# Designing a minibinder against a putative restriction endonuclease domain

The target is a putative restriction endonuclease domain-containing protein from unclassified Spirochaetota.

Target sequence: MGDPALKNEGYFTYKDYVSWPDDERWELVDGVPMAMAAPSVTHQRILGILFKVFSDYLEDKPCEVLFAPLDVLIPDGDEDDDDIDTVVQPDIMVFCDRDKLLRKYARGAPELVVEILSPSTSKWDQNDKFRRYERSGVREYWVIDPLGRWLCVYASGPDGKFGKGELYEVPWSKKMVSSTVLEGFSLDPARIFAEK

Starting binder: MRKRKPYDKMSPEEKARYKMLIKIIDKFMDILDVIDAAKRTVADIYLDMKKLGASEEILNKLHEINDVLSKAMVDTRYVKFNVVREL

A model of the two together, with the target as the first chain:
Amino acid sequence: MGDPALKNEGYFTYKDYVSWPDDERWELVDGVPMAMAAPSVTHQRILGILFKVFSDYLEDKPCEVLFAPLDVLIPDGDEDDDDIDTVVQPDIMVFCDRDKLLRKYARGAPELVVEILSPSTSKWDQNDKFRRYERSGVREYWVIDPLGRWLCVYASGPDGKFGKGELYEVPWSKKMVSSTVLEGFSLDPARIFAEK
Amino acid sequence: MRKRKPYDKMSPEEKARYKMLIKIIDKFMDILDVIDAAKRTVADIYLDMKKLGASEEILNKLHEINDVLSKAMVDTRYVKFNVVREL
Repeated sequence: MGDPALKNEGYFTYKDYVSWPDDERWELVDGVPMAMAAPSVTHQRILGILFKVFSDYLEDKPCEVLFAPLDVLIPDGDEDDDDIDTVVQPDIMVFCDRDKLLRKYARGAPELVVEILSPSTSKWDQNDKFRRYERSGVREYWVIDPLGRWLCVYASGPDGKFGKGELYEVPWSKKMVSSTVLEGFSLDPARIFAEK
Repeated sequence: MRKRKPYDKMSPEEKARYKMLIKIIDKFMDILDVIDAAKRTVADIYLDMKKLGASEEILNKLHEINDVLSKAMVDTRYVKFNVVREL
């Protein structure tokens, strides 16, 4: 699992990706396939809470929140879609540039990305995704660990790089979650991990 | 930012270096697993002691213990995310 020699022995692009059997779920990061973890009930619950929170906040604003499954093609420049080697499916994504939203997929980095970890999420792939989202110009990257009951928000600085992130954790954190992308946004972190 | 060469296109030296970087990331994950376990235990103790009516002084100390572990977690993740960029 963690040995790159054991991942598919090639370099792949969107052209290859669309030809793959529909019964397997994959992402591509810099031409390297990453298997997608199957969502759990907890994953679905957190996703639903956050989608509602973002959707309510954005109701009267130009940005739009979407959720997986949706292919997001991230080019390095102006290459044709068939040559794009990064295709991700973030759990939740916020697009403030509507031109990125095409009929069947998005093309270009979302302004905000949320990834909800699962026990089967490859920790090696997390490193590659972190750097790829940073390089792509994602302005905010949220990582949520349901088991640890924490959220870390990474914001892109003036140099285009993510820093150490802002940690929110239950039951410890007293501060509200804020966002540089969603100015004025406020969320009690306890809501993210609320159980029925 | 520099795009990583595909593994099957790497020289034997580049492959050896890449495998060492992966091992380093794996060791950081071992550290994070220990910190995560300690943090869950501190949270369990805190909730149990709060239920039993422990003093605010003791509950605040447990919060401080968690804060130390959280700083270690954040710093460890930061270094881990920067392994490939730095090396």

All structures and binding outcomes here are computed predictions, not measurements.

## D33G and M73S

In the starting binder, our first reference, D33 on helix 1 forms a salt bridge with target K123, and M73 on helix 2 packs against target W150 and L167. Replacing them with glycine and serine hurts predicted binding. Neither small residue keeps a steady contact, so losing the charge pair, the hydrophobic packing or both probably explains it.

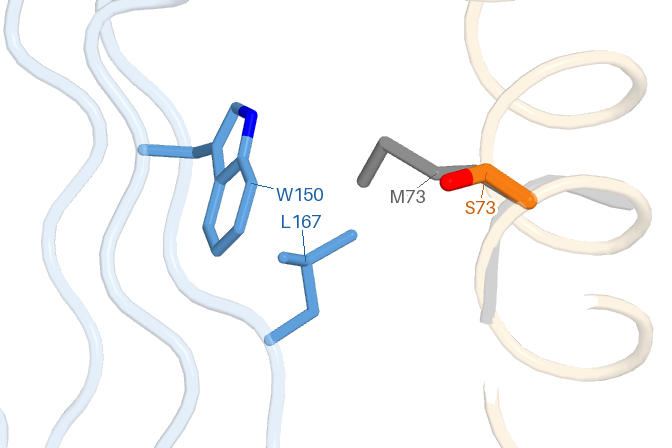
M73S beside target W150 and L167, with the old side chain gray, the new one orange and target residues blue. Throughout, dashed lines are the polar contacts of just the one model drawn; the text counts only contacts that most of the models share.

## Y18E and K39L

On binder helix 1, Y18 has no steady partner and K39 pairs with target E169. The predicted binding outlook is strongly negative. The new glutamate only grazes target W124, and leucine cannot offset the charge of target E169, making the broken salt bridge a likely contributor.

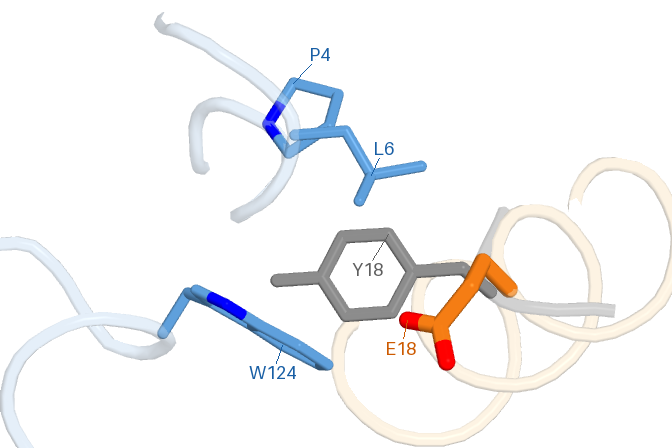
Y18E with target P4, L6 and W124.

## I25V and N66D

Binder I25 rests on target W124 and N127, while N66 hydrogen-bonds to target E169 and W172. Judged against the reference, this variant's predicted hold is neither firmer nor looser. Valine still reaches target W124. Aspartate loses both bonds and puts like charges together, but stays against target W172, and new hydrogen bonds elsewhere may compensate. The reference stays.

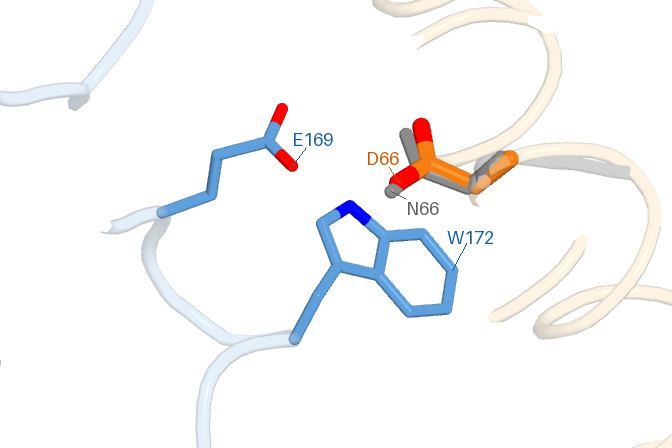
N66D with target E169 and W172.

## M1L and F81Y

M1, in the binder's N-terminal loop, lies against target E134 and R135. F81, late in helix 2, touches target N127, F130, R131 and Y154. These substitutions help predicted binding, and the variant becomes the reference. Leucine adds contact with target K161, while tyrosine keeps only target F130 and Y154. A better-seated N-terminus could explain the gain, though neither substitution is tested alone.

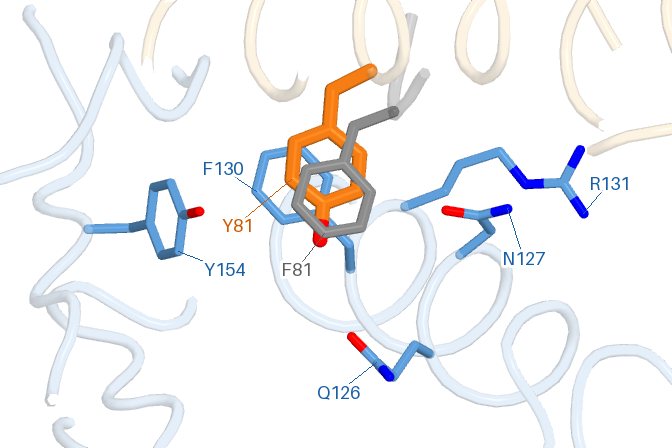
F81Y with target Q126, N127, F130, R131 and Y154.

## K3Y and Y81K

Binder K3 forms salt bridges from the loop to target D76 and D85, and Y81 packs on target F130 and Y154. The outlook for binding is much poorer in the model. Y3 finds no steady partner, while K81 keeps target F130 but loses Y154. Removing the positive charge from that acidic pair is a plausible cause.

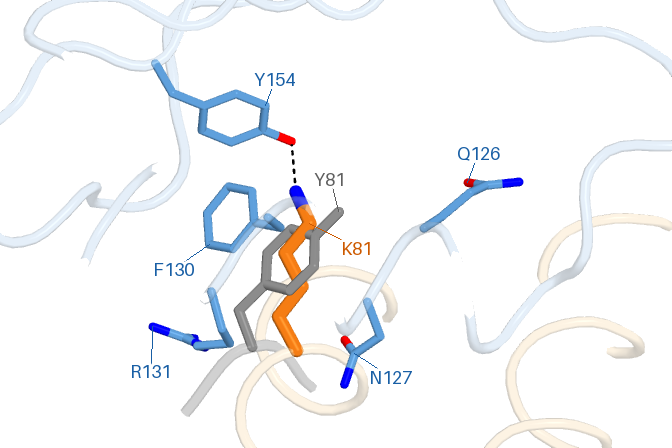
Y81K with target Q126, N127, F130, R131 and Y154.

## K39M and V42L

Binder K39 pairs with target E169, and V42, one turn along, touches target W172. Against the reference, the modelled hold is far looser. Leucine preserves the tryptophan contact, but methionine hardly reaches target E169. Methionine has roughly lysine's length without its charge, which suggests that the charge is what matters.

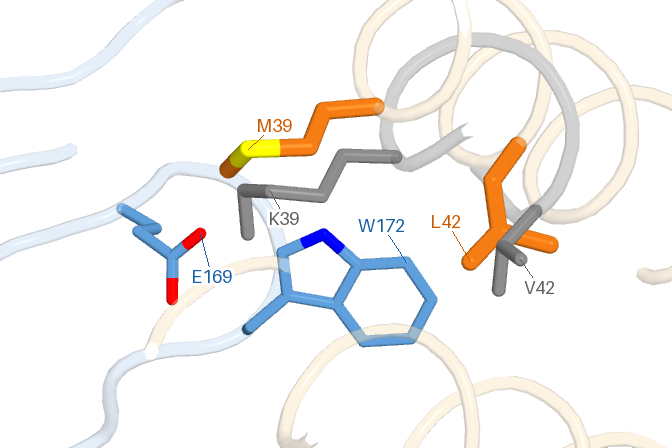
V42L and K39M with target E169 and W172.

## R2Q, K3T, R4H and Y78L

In the binder's loop, R2 brushes target R135, K3 bridges target D76 and D85, and R4 sits near the like-charged target R131. Binder Y78 covers target G163 and K164. This set badly hurts predicted binding. Q2 and T3 have no steady contacts, H4 touches target D30, and L78 keeps only target K164. Stripping the loop of positive charge probably unseats it.

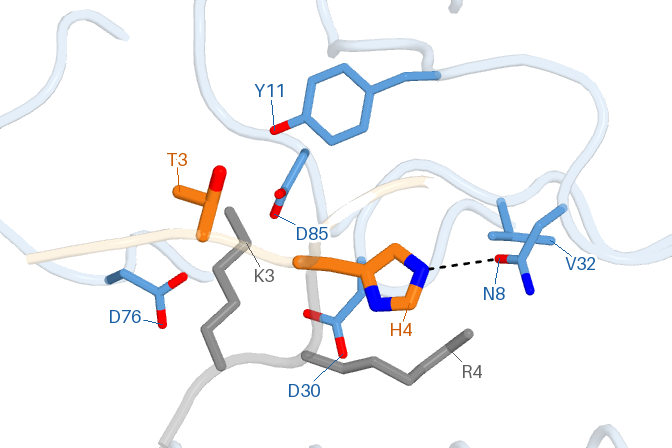
K3T and R4H, with the old binder overlaid on the new pose, near target N8, Y11, D30, D76 and D85.

## K3E, P6F, I25F and D26V

Binder K3 holds the target's aspartate pair, P6 has no steady contact, and I25 and D26 meet target W124 through packing and a hydrogen bond, respectively. The computed outlook is negative. F25 adds contact with target N127, but the other new residues lack steady partners. Glutamate at position 3 would be repelled by the acids that lysine attracts.

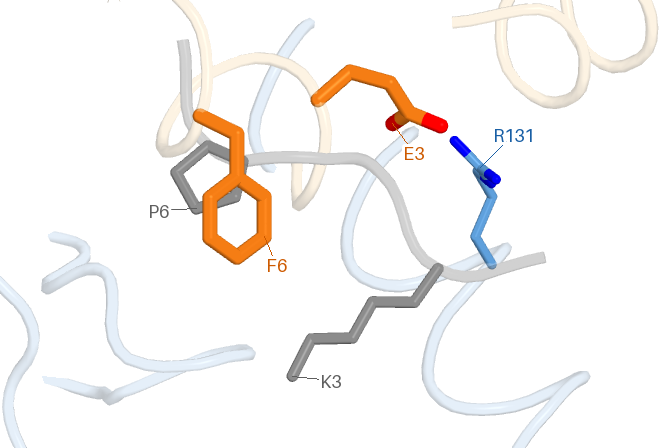
K3E and P6F, with the old binder overlaid on the new pose, and target R131.

## R4D and Y18E

Binder R4 lies near target R131. In this reference, binder Y18 hydrogen-bonds to target D3 and packs against it and target L6. The variant's predicted hold is looser. Neither acid makes a steady contact, and binder L1 loses its packing too. Any relief of repulsion at position 4 appears outweighed, perhaps by losing the ring at 18.

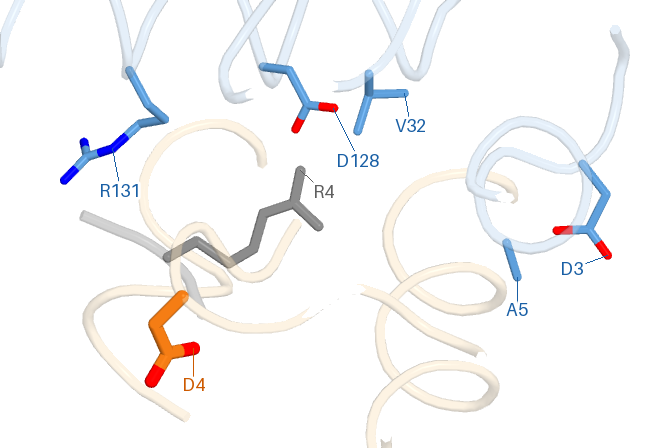
R4D with target D3, A5, V32, D128 and R131.

## L1Y, D8N, Y78D and Y81P

Binder L1 touches target E134, R135 and K161, and D8 has no steady partner. Binder Y78 covers target G163 and K164, and Y81 meets target F130 and Y154. Together, the substitutions sharply weaken predicted binding. Y1 shifts to target R131 and R135, N8 bonds to the backbone of target E9, and D78 keeps target K164. Proline loses both aromatic partners and may distort helix 2, making it a likely culprit.

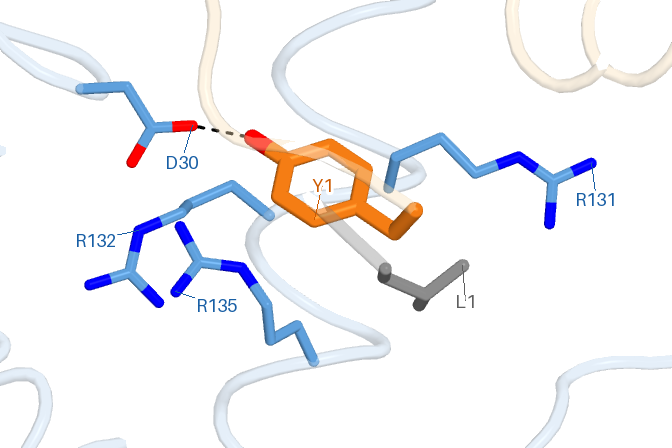
L1Y, with the old binder overlaid on the new pose, near target D30, R131, R132 and R135.

## R4K, L62W, D75G and R85I

Binder R4 neighbours target R131, and L62 grazes target W172. Binder D75 and R85 form salt bridges with target K164 and E134, and R85 also bonds to the backbone of target F162. The predicted outlook is unfavourable. K4 gains a bridge to target D128, but W62 and G75 lack steady contacts and I85 only packs on target R131. Trading two salt bridges on helix 2 for one in the loop seems a poor exchange.

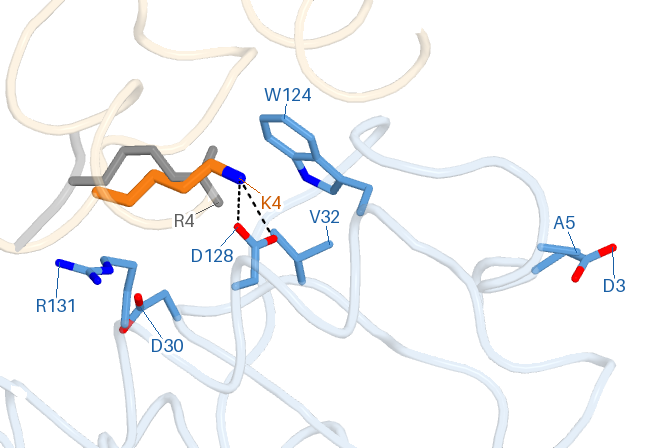
R4K with target D3, A5, D30, V32, W124, D128 and R131.

## L1E, D26E, Y46R and Y81F

Binder L1 rests on target E134, R135 and K161, and D26 bonds to target W124. Binder Y46 packs on target P171 and W172, and Y81 on target F130 and Y154. Compared with the reference, the computed hold is looser. E1 pairs with target R131 but approaches the like-charged E134. E26 loses its bond, R46 loses target P171, and F81 adds target N127. Poorer packing at positions 1 and 46 may be responsible.

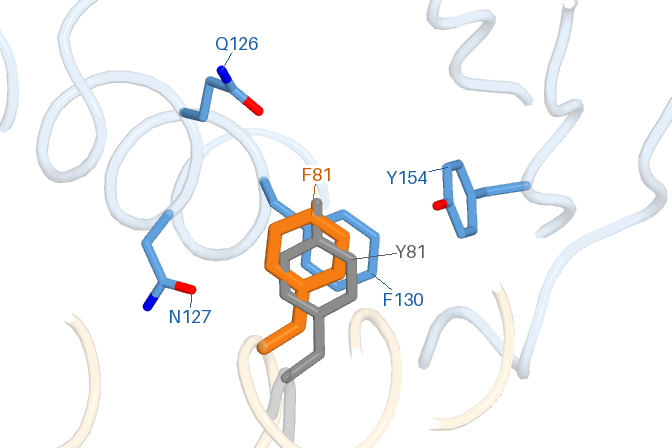
Y81F with target Q126, N127, F130 and Y154.

## I22V and Y78E

Binder I22 nestles among target D3, L6 and W124, while Y78 covers target G163 and K164. This pair improves predicted binding and gives the new reference. Valine keeps all three partners, and glutamate forms a salt bridge with target K164. That charge pair is the likeliest benefit, although the two substitutions are not separated.

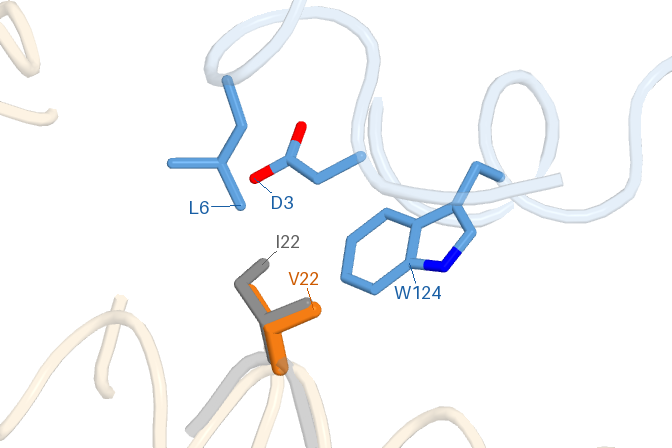
I22V with target D3, L6 and W124.

## L1S, K3N, D26I and H63L

Binder L1 packs on target E134, R135 and K161, and K3 bridges target D76 and D85. Binder D26 bonds to target W124, and H63 touches target W172. The modelled outlook is strongly negative. L63 keeps its contact, but S1 leaves its patch, N3 forms no salt bridges and I26 merely brushes target W124. Losing both loop anchors probably dominates.

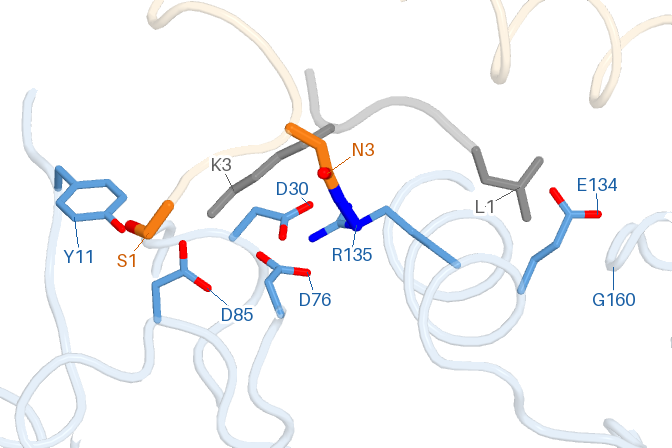
K3N and L1S with target Y11, D30, D76, D85, E134, R135 and G160.

## R40K and Y81Q

Binder R40 touches target L147, and Y81 now packs only on target F130. The predicted hold is about as firm as that of the reference, which stays. Lysine loses its contact, while glutamine keeps target F130. Position 81 apparently can do without a ring in this setting.

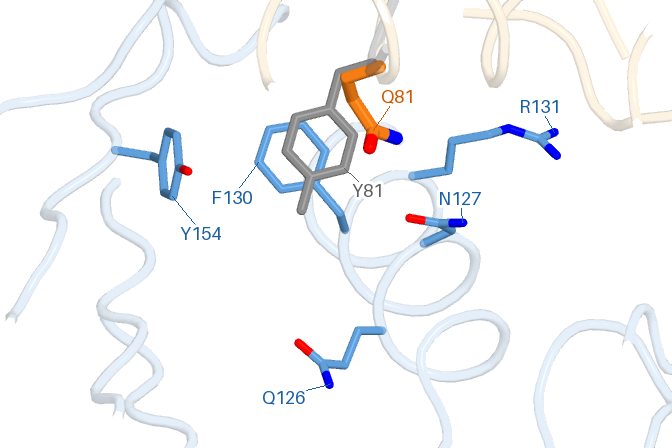
Y81Q with target Q126, N127, F130, R131 and Y154.

## D26E, A43R, M73F and E78D

Binder D26 bonds to target W124, A43 grazes target W172, M73 packs on target L167, and E78 pairs with target K164. The combination helps predicted binding and is carried forward. R43 hydrogen-bonds to the backbone of target L147 and G148 and packs on target R149 and P171, despite sharing R149's charge. F73 moves onto target W150. These gains probably outweigh the hydrogen bond lost at 26 and the salt bridge lost at 78, though no substitution is isolated.

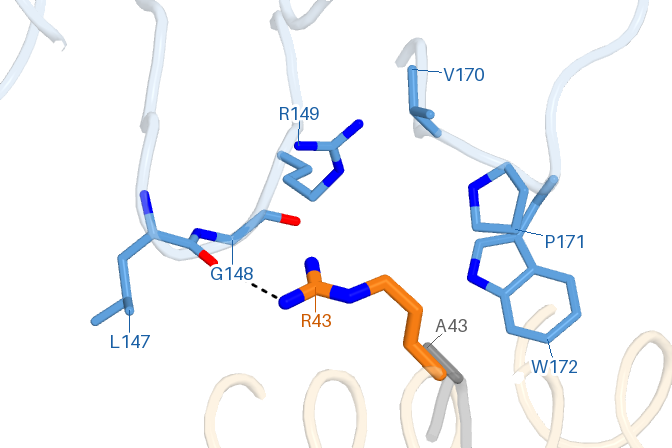
A43R with target L147, G148, R149, V170, P171 and W172.

## What the predictions favor

The best design carries M1L, I22V, D26E, A43R, M73F, Y78D and F81Y. Its modelled interface is confident, and its predicted binding is far better than that of the start.

Final binder: LRKRKPYDKMSPEEKARYKMLVKIIEKFMDILDVIDAAKRTVRDIYLDMKKLGASEEILNKLHEINDVLSKAFVDTRDVKYNVVREL

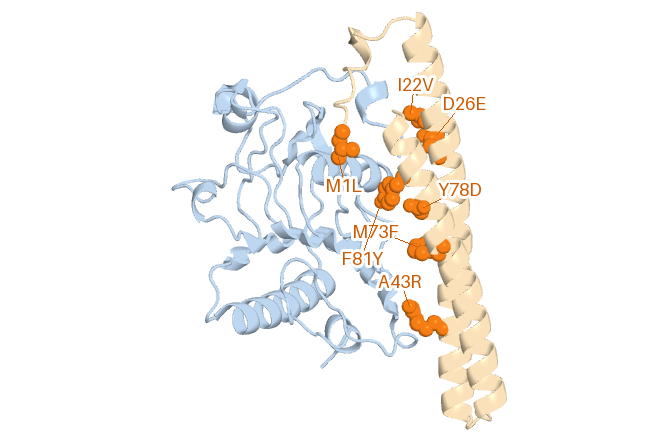
The final complex, with the target pale blue, the binder pale orange and side chains that differ from the start as orange spheres.

Every variant combines substitutions, so preferences at single positions are inferences. The most consistent is for lysine at binder position 3, facing target D76 and D85, and at 39, facing target E169. Every variant replacing either has weaker predicted binding. The predictions also favor keeping binder D33, D75 and R85 opposite target K123, K164 and E134.

For packing, they favor leucine at binder position 1, tyrosine at 18 against the target's N-terminus, and hydrophobic residues at 22, 25 and 29 around target W124. Binder V42 and Y46 cover target W172, and a large hydrophobic residue at 73 suits target W150. Arginine at 43 reaches the target backbone at L147 and G148. An acid at 78 appears in two improved variants, though only glutamate bridges to target K164.

Position 81 should reach target F130, with either a ring or glutamine. Avoid proline there, glutamate at 18, glycine in place of the paired acids, and above all the loss of positive charge at binder positions 3 and 39.